Designing a helical minibinder against a bacterial carrier domain

How does a small helical protein grip a surface that mixes oil with charge? The site on this target, a bacterial carrier domain-containing protein, sets leucine, methionine and isoleucine side chains among glutamates, aspartates and an arginine. A binder has to cover the nonpolar groups without stranding the charged ones away from water or a partner.

The target sequence is: MQDRIRAVMAQIFNVEAGSITADSSPETIERWDSLRHMQLVLAMEEEFGITFSDDDIPELLSLRAIEESIGQLAP

The starting binder, a 93-residue design, is: SEKEEIEEGEKLSKREALRIRKQGAKLFLKILEEIEENGIDERIHENVLKEFAKWFSEVNKAIKKSKDGEIPVSELENITEKYASRILEILRQ

In silico complex, binder last:
Amino acid sequence: MQDRIRAVMAQIFNVEAGSITADSSPETIERWDSLRHMQLVLAMEEEFGITFSDDDIPELLSLRAIEESIGQLAP
Amino acid sequence: SEKEEIEEGEKLSKREALRIRKQGAKLFLKILEEIEENGIDERIHENVLKEFAKWFSEVNKAIKKSKDGEIPVSELENITEKYASRILEILRQ
């Protein structure tokens, strides 16, 4: 799961997957802005076959938070 | 004839509504990316993105509020038209 999450983040933010840590966030990834955040949300929904709730989307602000949310939503 | 009330009565499943949301969001984000690439004023880009986020939130609320198979097509169309109009106004500045 985590390697797949990193791959999506790397593609959306145009960074090396190996540079992404559990605490990577908009504060550590410069290209992680509001536009890329929504692109990331949609890409994760497609990759994992899930739908994030509107309440969760603003809180998906680290690899750790994203993995936790996907783990709760994935079949 | 009573054709207009039939249009008002069309309903969507949650799956169908989420597909429409996803397709619309992908198109809209692609447009925003193209605006960014063409060097449009960053404030205009930010304002358009804010209206997209409101559209996304209102669509999600409409889907969440309704039971499966009871989401009115007209409600999603009205929300989309509202925010499309606001975005066009921003872009005309």

All structures and outcomes here are computed, not measured: each effect comes from comparing how a structure predictor rates the interfaces. Every round mutates the best design so far, called the parent sequence, and is judged against it.

Round 1 makes p.Leu18Trp and p.Lys26Trp in the binder's first helix, where Leu18 rests on target Thr51 and Lys26 forms a salt bridge with target Glu46. The variant comes out ahead in the prediction, and both mutations are kept. Trp18 still touches Thr51, while Trp26 spreads over target Gln39, Leu42, Ala43 and Glu46 and hydrogen-bonds to Glu46. A broad ring that retains a polar link may be worth more than the salt bridge, though Trp18 could contribute too.

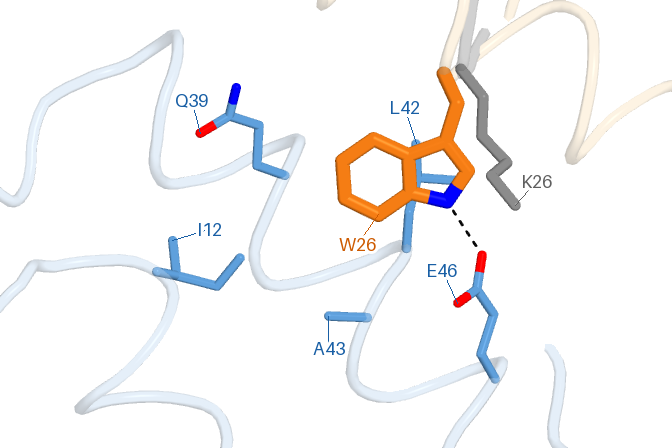
The p.Lys26Trp mutation near target Gln39, Leu42, Ala43 and Glu46, with the old side chain gray, the new one orange and target residues blue. The close-ups each come from a single predicted structure, whose polar contacts are dashed; a bond that most other predictions lack is treated as absent in the text.

In round 2, p.Leu49Phe replaces a second-helix leucine that lies against target Ser34. The modelled interaction gets stronger, so Phe49 joins the parent sequence. The ring keeps Ser34 and also reaches target Met38. Methionine's flexible, polarizable side chain packs well against aromatic rings, which probably explains the gain.

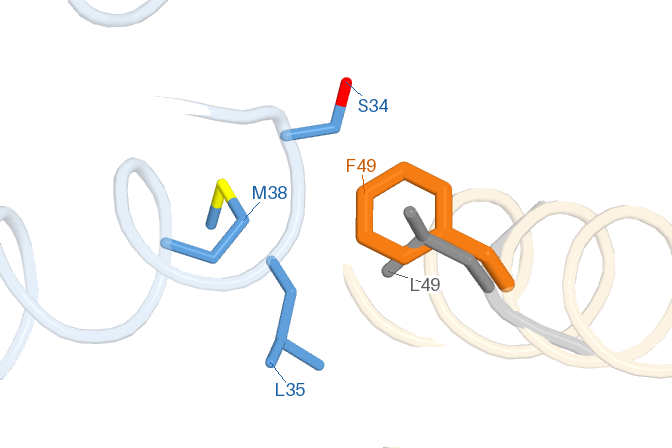
The p.Leu49Phe mutation with target Ser34, Leu35 and Met38.

Round 3 pairs p.Arg21Ala with p.Phe52His. Binder Arg21 makes a salt bridge with target Glu45, and binder Phe52 leans on target Met38. This design falls far behind in the prediction and is dropped. The model cannot place it confidently, leaving no new contacts to read. Losing a charge pair and putting a more polar ring beside methionine are both plausible causes.

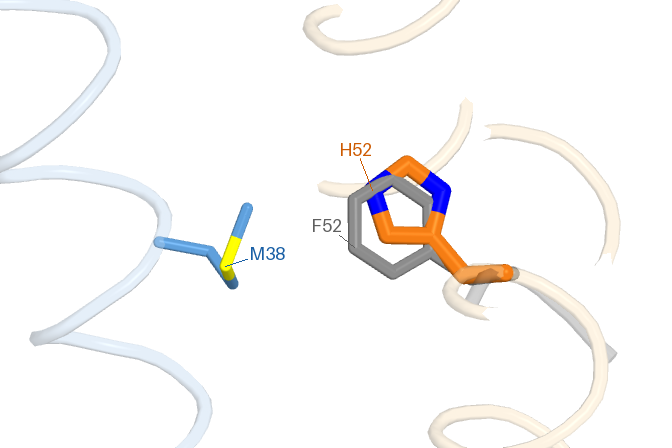
The p.Phe52His mutation beside target Met38, overlaid on the parent's pose.

Round 4 introduces p.Lys3Phe in a loop and p.Lys64Arg in the second helix; neither lysine has a steady target contact. The prediction puts the variant ahead, and both are carried forward. Phe3 makes no lasting contact, but Arg64 forms a salt bridge with target Asp54 and a hydrogen bond to the backbone of target Phe52. Arginine's forked tip can serve several acceptors at once, making it the likelier contributor.

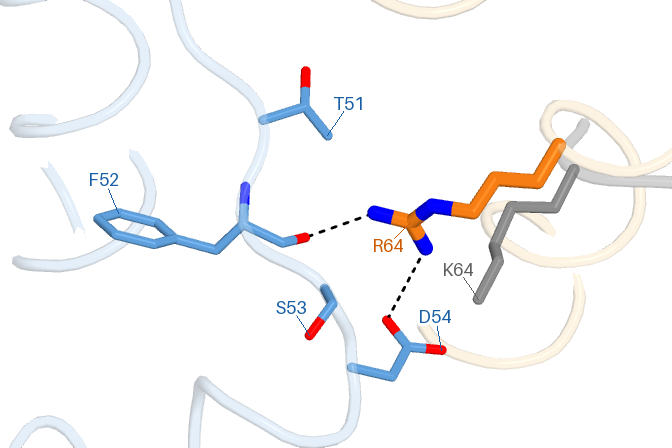
The p.Lys64Arg mutation with target Thr51, Phe52, Ser53 and Asp54.

Round 5 combines p.Trp18Gln, p.Arg21Tyr and p.Arg64Val. The old residues touch target Thr51, Glu45, and Asp54 with the Phe52 backbone, respectively. The modelled interaction gets much weaker, and the parent sequence stands. No reliable docking emerges. Removing both arginines' salt bridges may be responsible, but their share cannot be separated from the loss of tryptophan.

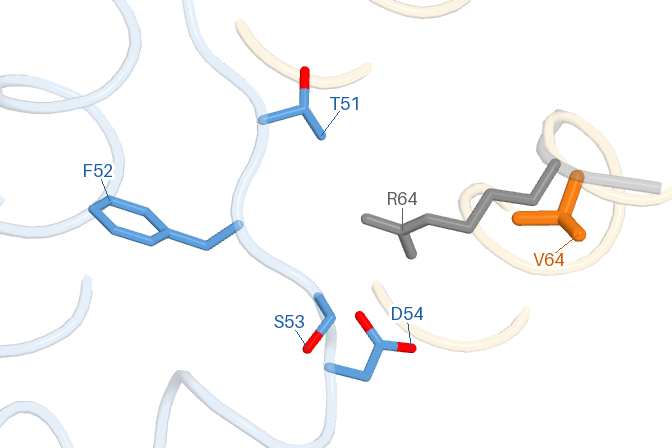
The p.Arg64Val mutation near target Phe52 and Asp54, superimposed on the parent's pose.

Round 6 tries p.Arg21Lys, p.Phe52Leu and p.Arg64Asp, altering the binder's partners for target Glu45, Met38 and Asp54. The result lands far behind in the prediction and is discarded. Again the binder's placement is uncertain. Lysine preserves the charge at position 21 but has less reach, leucine is smaller than phenylalanine, and aspartate would put an acid near target Asp54. Any of these could matter.

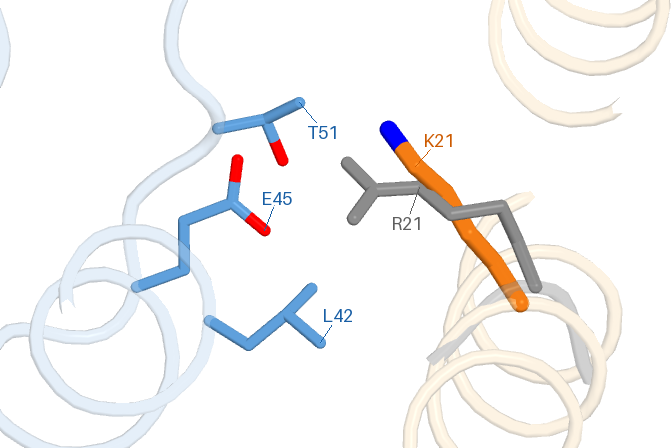
The p.Arg21Lys mutation with target Leu42, Glu45 and Thr51, shown on the parent's pose.

Round 7 brings p.Ala25Ser and p.Ser57Tyr. Binder Ala25 sits against target Leu42, while Ser57 only grazes target Asp54. Here the modelled interaction strengthens, and both mutations stay. Ser25 keeps the Leu42 contact, and Tyr57 now lies against Asp54. The larger side chain plausibly fills a gap that serine left, although the two mutations are not tested apart.

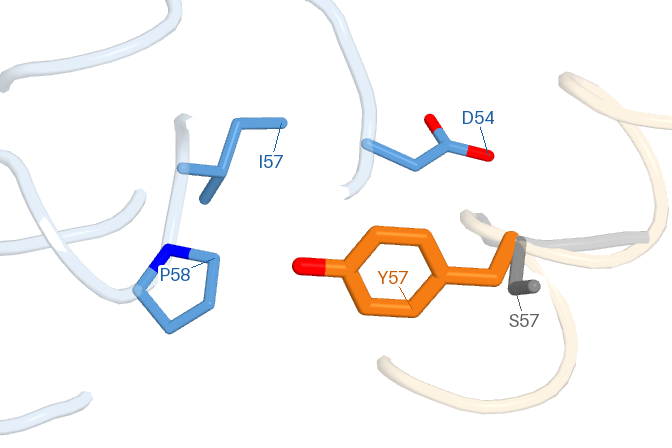
The p.Ser57Tyr mutation with target Asp54, Ile57 and Pro58.

Round 8 shortens two first-helix side chains with p.Leu29Ala and p.Glu36Asp. Leu29 nestles against target Leu35, Met38 and Gln39; Glu36 pairs with target Arg36 while lying near the like-charged target Asp33. The variant comes out far behind in the prediction, so neither is retained. The model finds no convincing arrangement. Alanine probably leaves a hollow in the nonpolar center, and aspartate may reach Arg36 less easily.

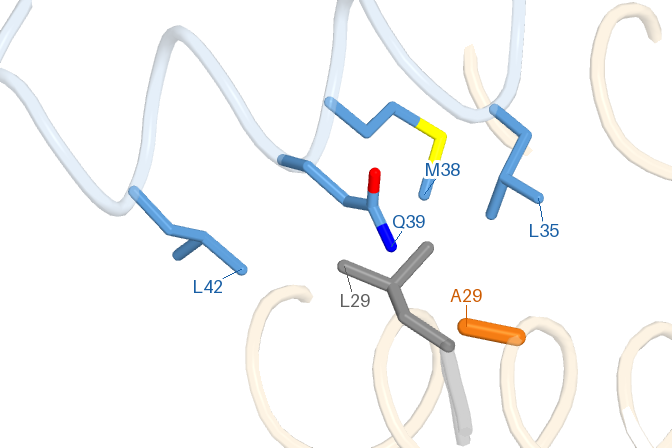
The p.Leu29Ala mutation among target Leu35, Met38, Gln39 and Leu42.

Round 9 makes p.Glu5Pro, p.Lys22Arg and p.Ala53Leu. Of the old residues, only Lys22 steadily touches the target, at Glu46. The trio comes out ahead in the prediction and enters the parent sequence. Arg22 lies along target Leu42 and Glu46 and forms a salt bridge with Glu45, Leu53 reaches target Met38, and Pro5 has no stable contact. Binder Glu33 and Phe49 also pick up target Leu35. Better charge pairing and fuller nonpolar coverage may both help.

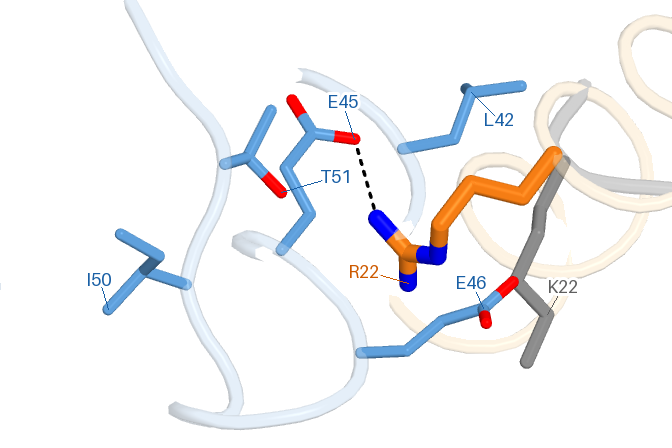
The p.Lys22Arg mutation with target Leu42, Glu45 and Glu46.

Round 10 tests p.Trp18Phe, at the contact with target Thr51, alongside p.Val73Ile in the third helix, which has no steady hold on the target. The prediction is about level, and the parent sequence is unchanged. Phe18 still covers Thr51, Ile73 gains no partner, and binder Arg22 adds packing against target Glu45. The smaller ring seems sufficient here.

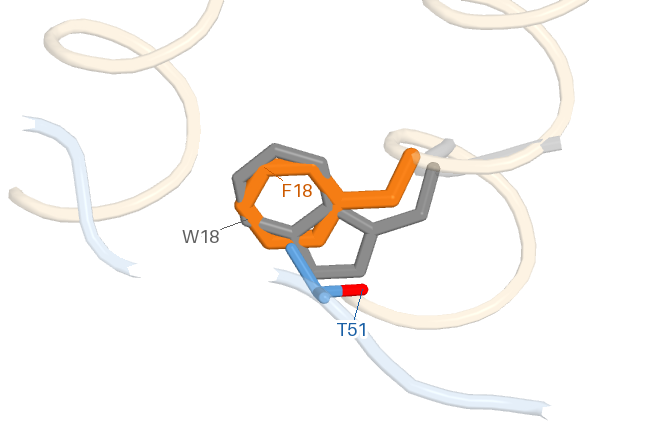
The p.Trp18Phe mutation beside target Thr51.

Round 11 makes p.Ile40Ala alone, at a binder loop residue with no persistent target contact. The modelled interaction stays much the same, and the mutation is not taken up. Ala40 also stays clear of the target, suggesting that the interface does not depend on bulk here.

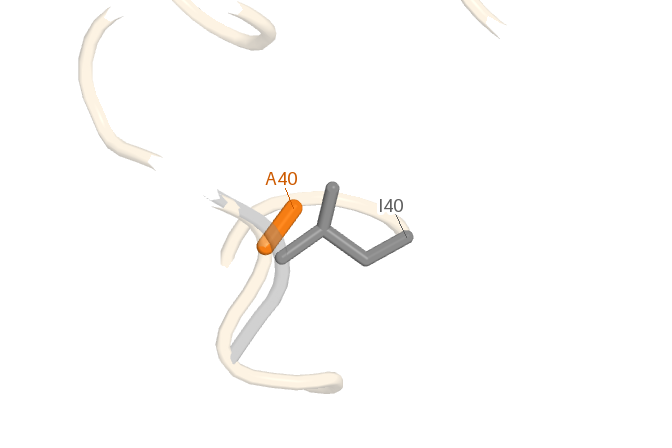
The p.Ile40Ala mutation, with no target residue near enough to draw.

Round 12 revisits p.Trp18Phe, now with p.Glu8Leu. Trp18 rests on target Thr51, and the loop residue Glu8 has no regular partner on the target. The variant finishes roughly even in the prediction, so the parent sequence remains. Leu8 adds no contact, Phe18 keeps Thr51, and binder Arg22 again packs against target Glu45. This supports the view that either ring serves at position 18.

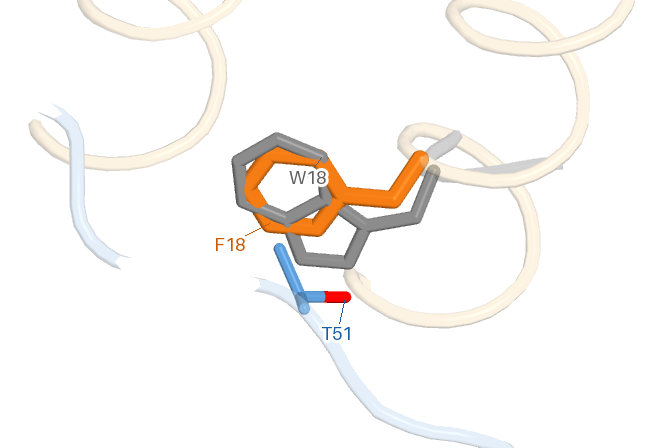
The p.Trp18Phe mutation of round 12 with target Thr51.

Round 13 joins p.Glu36Lys to p.Phe52Leu. Binder Glu36 sits near target Asp33 and pairs with target Arg36, while binder Phe52 touches target Met38. The modelled interaction gets weaker, and both are set aside. Lys36 only brushes Asp33, and Leu52 loses steady contact with Met38. Binder Glu33 takes up a salt bridge with Arg36 but gives up its hydrogen bond to target Gln39, and binder Leu32 leaves target Leu35. The charge reversal apparently buys little, and leucine may be too short. Because Leu52 still allows docking here, it is unlikely to explain round 6 by itself.

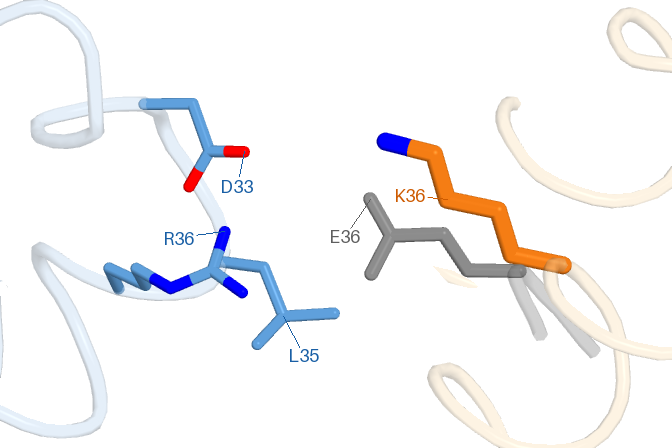
The p.Glu36Lys mutation with target Asp33, Leu35 and Arg36.

Round 14 applies p.Glu37Lys and p.Ile71Val to binder residues without steady target contacts. The design comes out neither ahead nor behind in the prediction and is not adopted. Neither new residue engages the target. Binder Glu33 gains a salt bridge with target Arg36 while Leu32 loses target Leu35, changes that may offset each other.

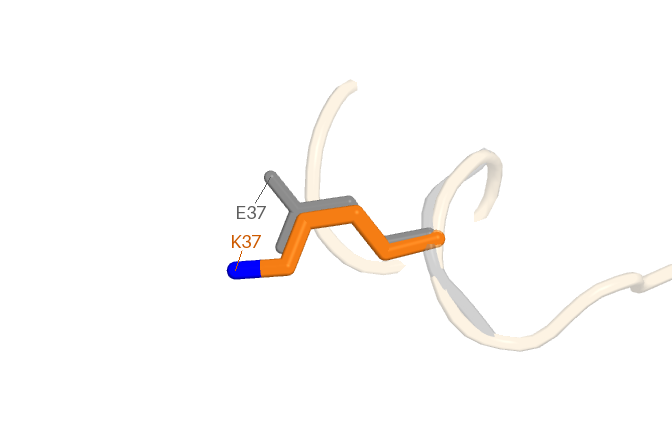
The p.Glu37Lys mutation, with no target residue within drawing range.

Round 15 makes p.Arg22Ala and p.Phe56Leu. Arg22 engages target Leu42, Glu45 and Glu46, and Phe56 spans target Met38 and Ile57. The modelled interaction weakens sharply, leaving the parent sequence in place. Ala22 hardly reaches Glu46, Leu56 just skims Met38, and binder Glu33 loses target Leu35 and Gln39. Shorter side chains on both helices probably loosen the fit, though the blame cannot be divided.

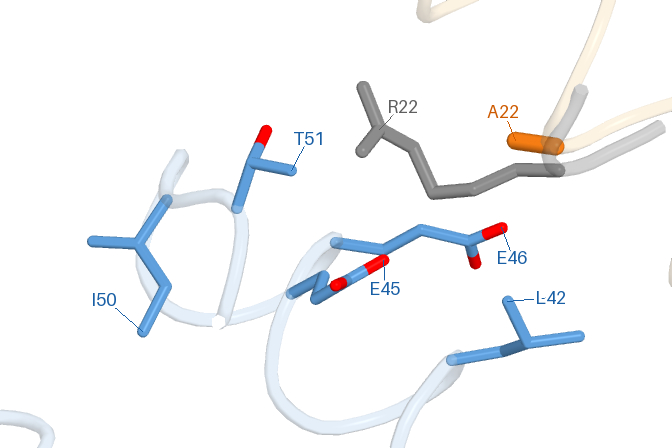
The p.Arg22Ala mutation with target Leu42, Glu45 and Glu46.

Round 16 combines p.Leu32Lys, p.Phe56Met and p.Tyr57Ser, whose old side chains cover target Leu35, Met38 with Ile57, and Asp54, respectively. The prediction places it far behind, and none is kept. Lys32 and Ser57 make only glancing contacts, and Met56 holds Met38 but not target Ile57. Binder Arg22, Trp26 and Glu33 each lose a contact too. Both replacements tried for Phe56 miss Ile57, hinting that its ring is needed to span that gap.

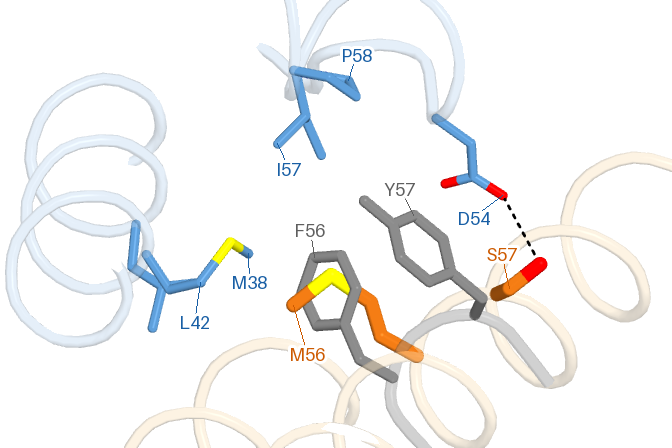
The p.Phe56Met and p.Tyr57Ser mutations with target Met38, Asp54 and Ile57.

Round 17 makes p.Trp26Phe and p.Phe49His. Trp26 covers target Gln39, Leu42, Ala43 and Glu46, while Phe49 touches target Ser34, Leu35 and Met38. The variant comes out behind in the prediction and is not carried forward. Phe26 retains only Leu42 and His49 only Ser34, and binder Arg22 and Glu33 lose packing as well. Phenylalanine lacks tryptophan's breadth and hydrogen-bond donor, and histidine is smaller and more polar than phenylalanine, so each plausibly costs something.

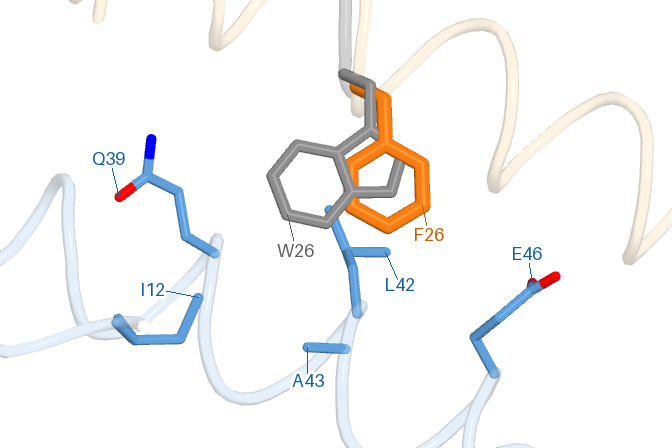
The p.Trp26Phe mutation with target Gln39, Leu42, Ala43 and Glu46.

The best design overall is the one from round 9, carrying the mutations of rounds 1, 2, 4, 7 and 9. It comes out far ahead of the start in the prediction, with a confidently modelled interface.

Its sequence is: SEFEPIEEGEKLSKREAWRIRRQGSWLFLKILEEIEENGIDERIHENVFKEFLKWFYEVNKAIRKSKDGEIPVSELENITEKYASRILEILRQ

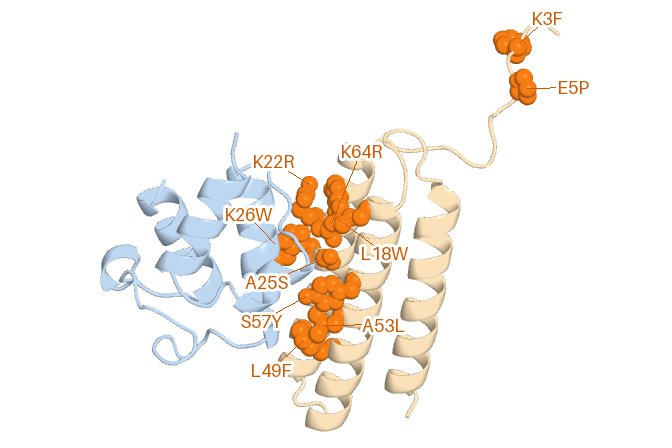
The final complex, with the target pale blue, the binder pale orange and side chains that differ from the start as orange spheres.

For this target, the predictions favor a well-filled nonpolar center. Binder Leu29, Leu32, Phe49, Phe52, Leu53 and Phe56 together cover target Leu35, Met38 and Ile57, with aromatic rings preferred at 49, 52 and 56. Tryptophan suits binder position 26, where it covers target Leu42 and hydrogen-bonds to Glu46. Position 18 accepts tryptophan or phenylalanine, and position 25 holds a small residue against target Leu42.

Around that center, the predictions favor long, complementary polar side chains: binder Arg21 and Arg22 for target Glu45, Arg64 for target Asp54 and the neighboring backbone, and Glu36 for target Arg36. Binder Tyr57 and Asn60 also meet Asp54, and Glu33 hydrogen-bonds to target Gln39. They argue against shrinking the central side chains or making them polar, removing the arginines, and reversing charges at the interface, while mutations away from the target show no clear benefit of their own. Most mutations were made in groups, so these preferences are firmer as a pattern than at any single position.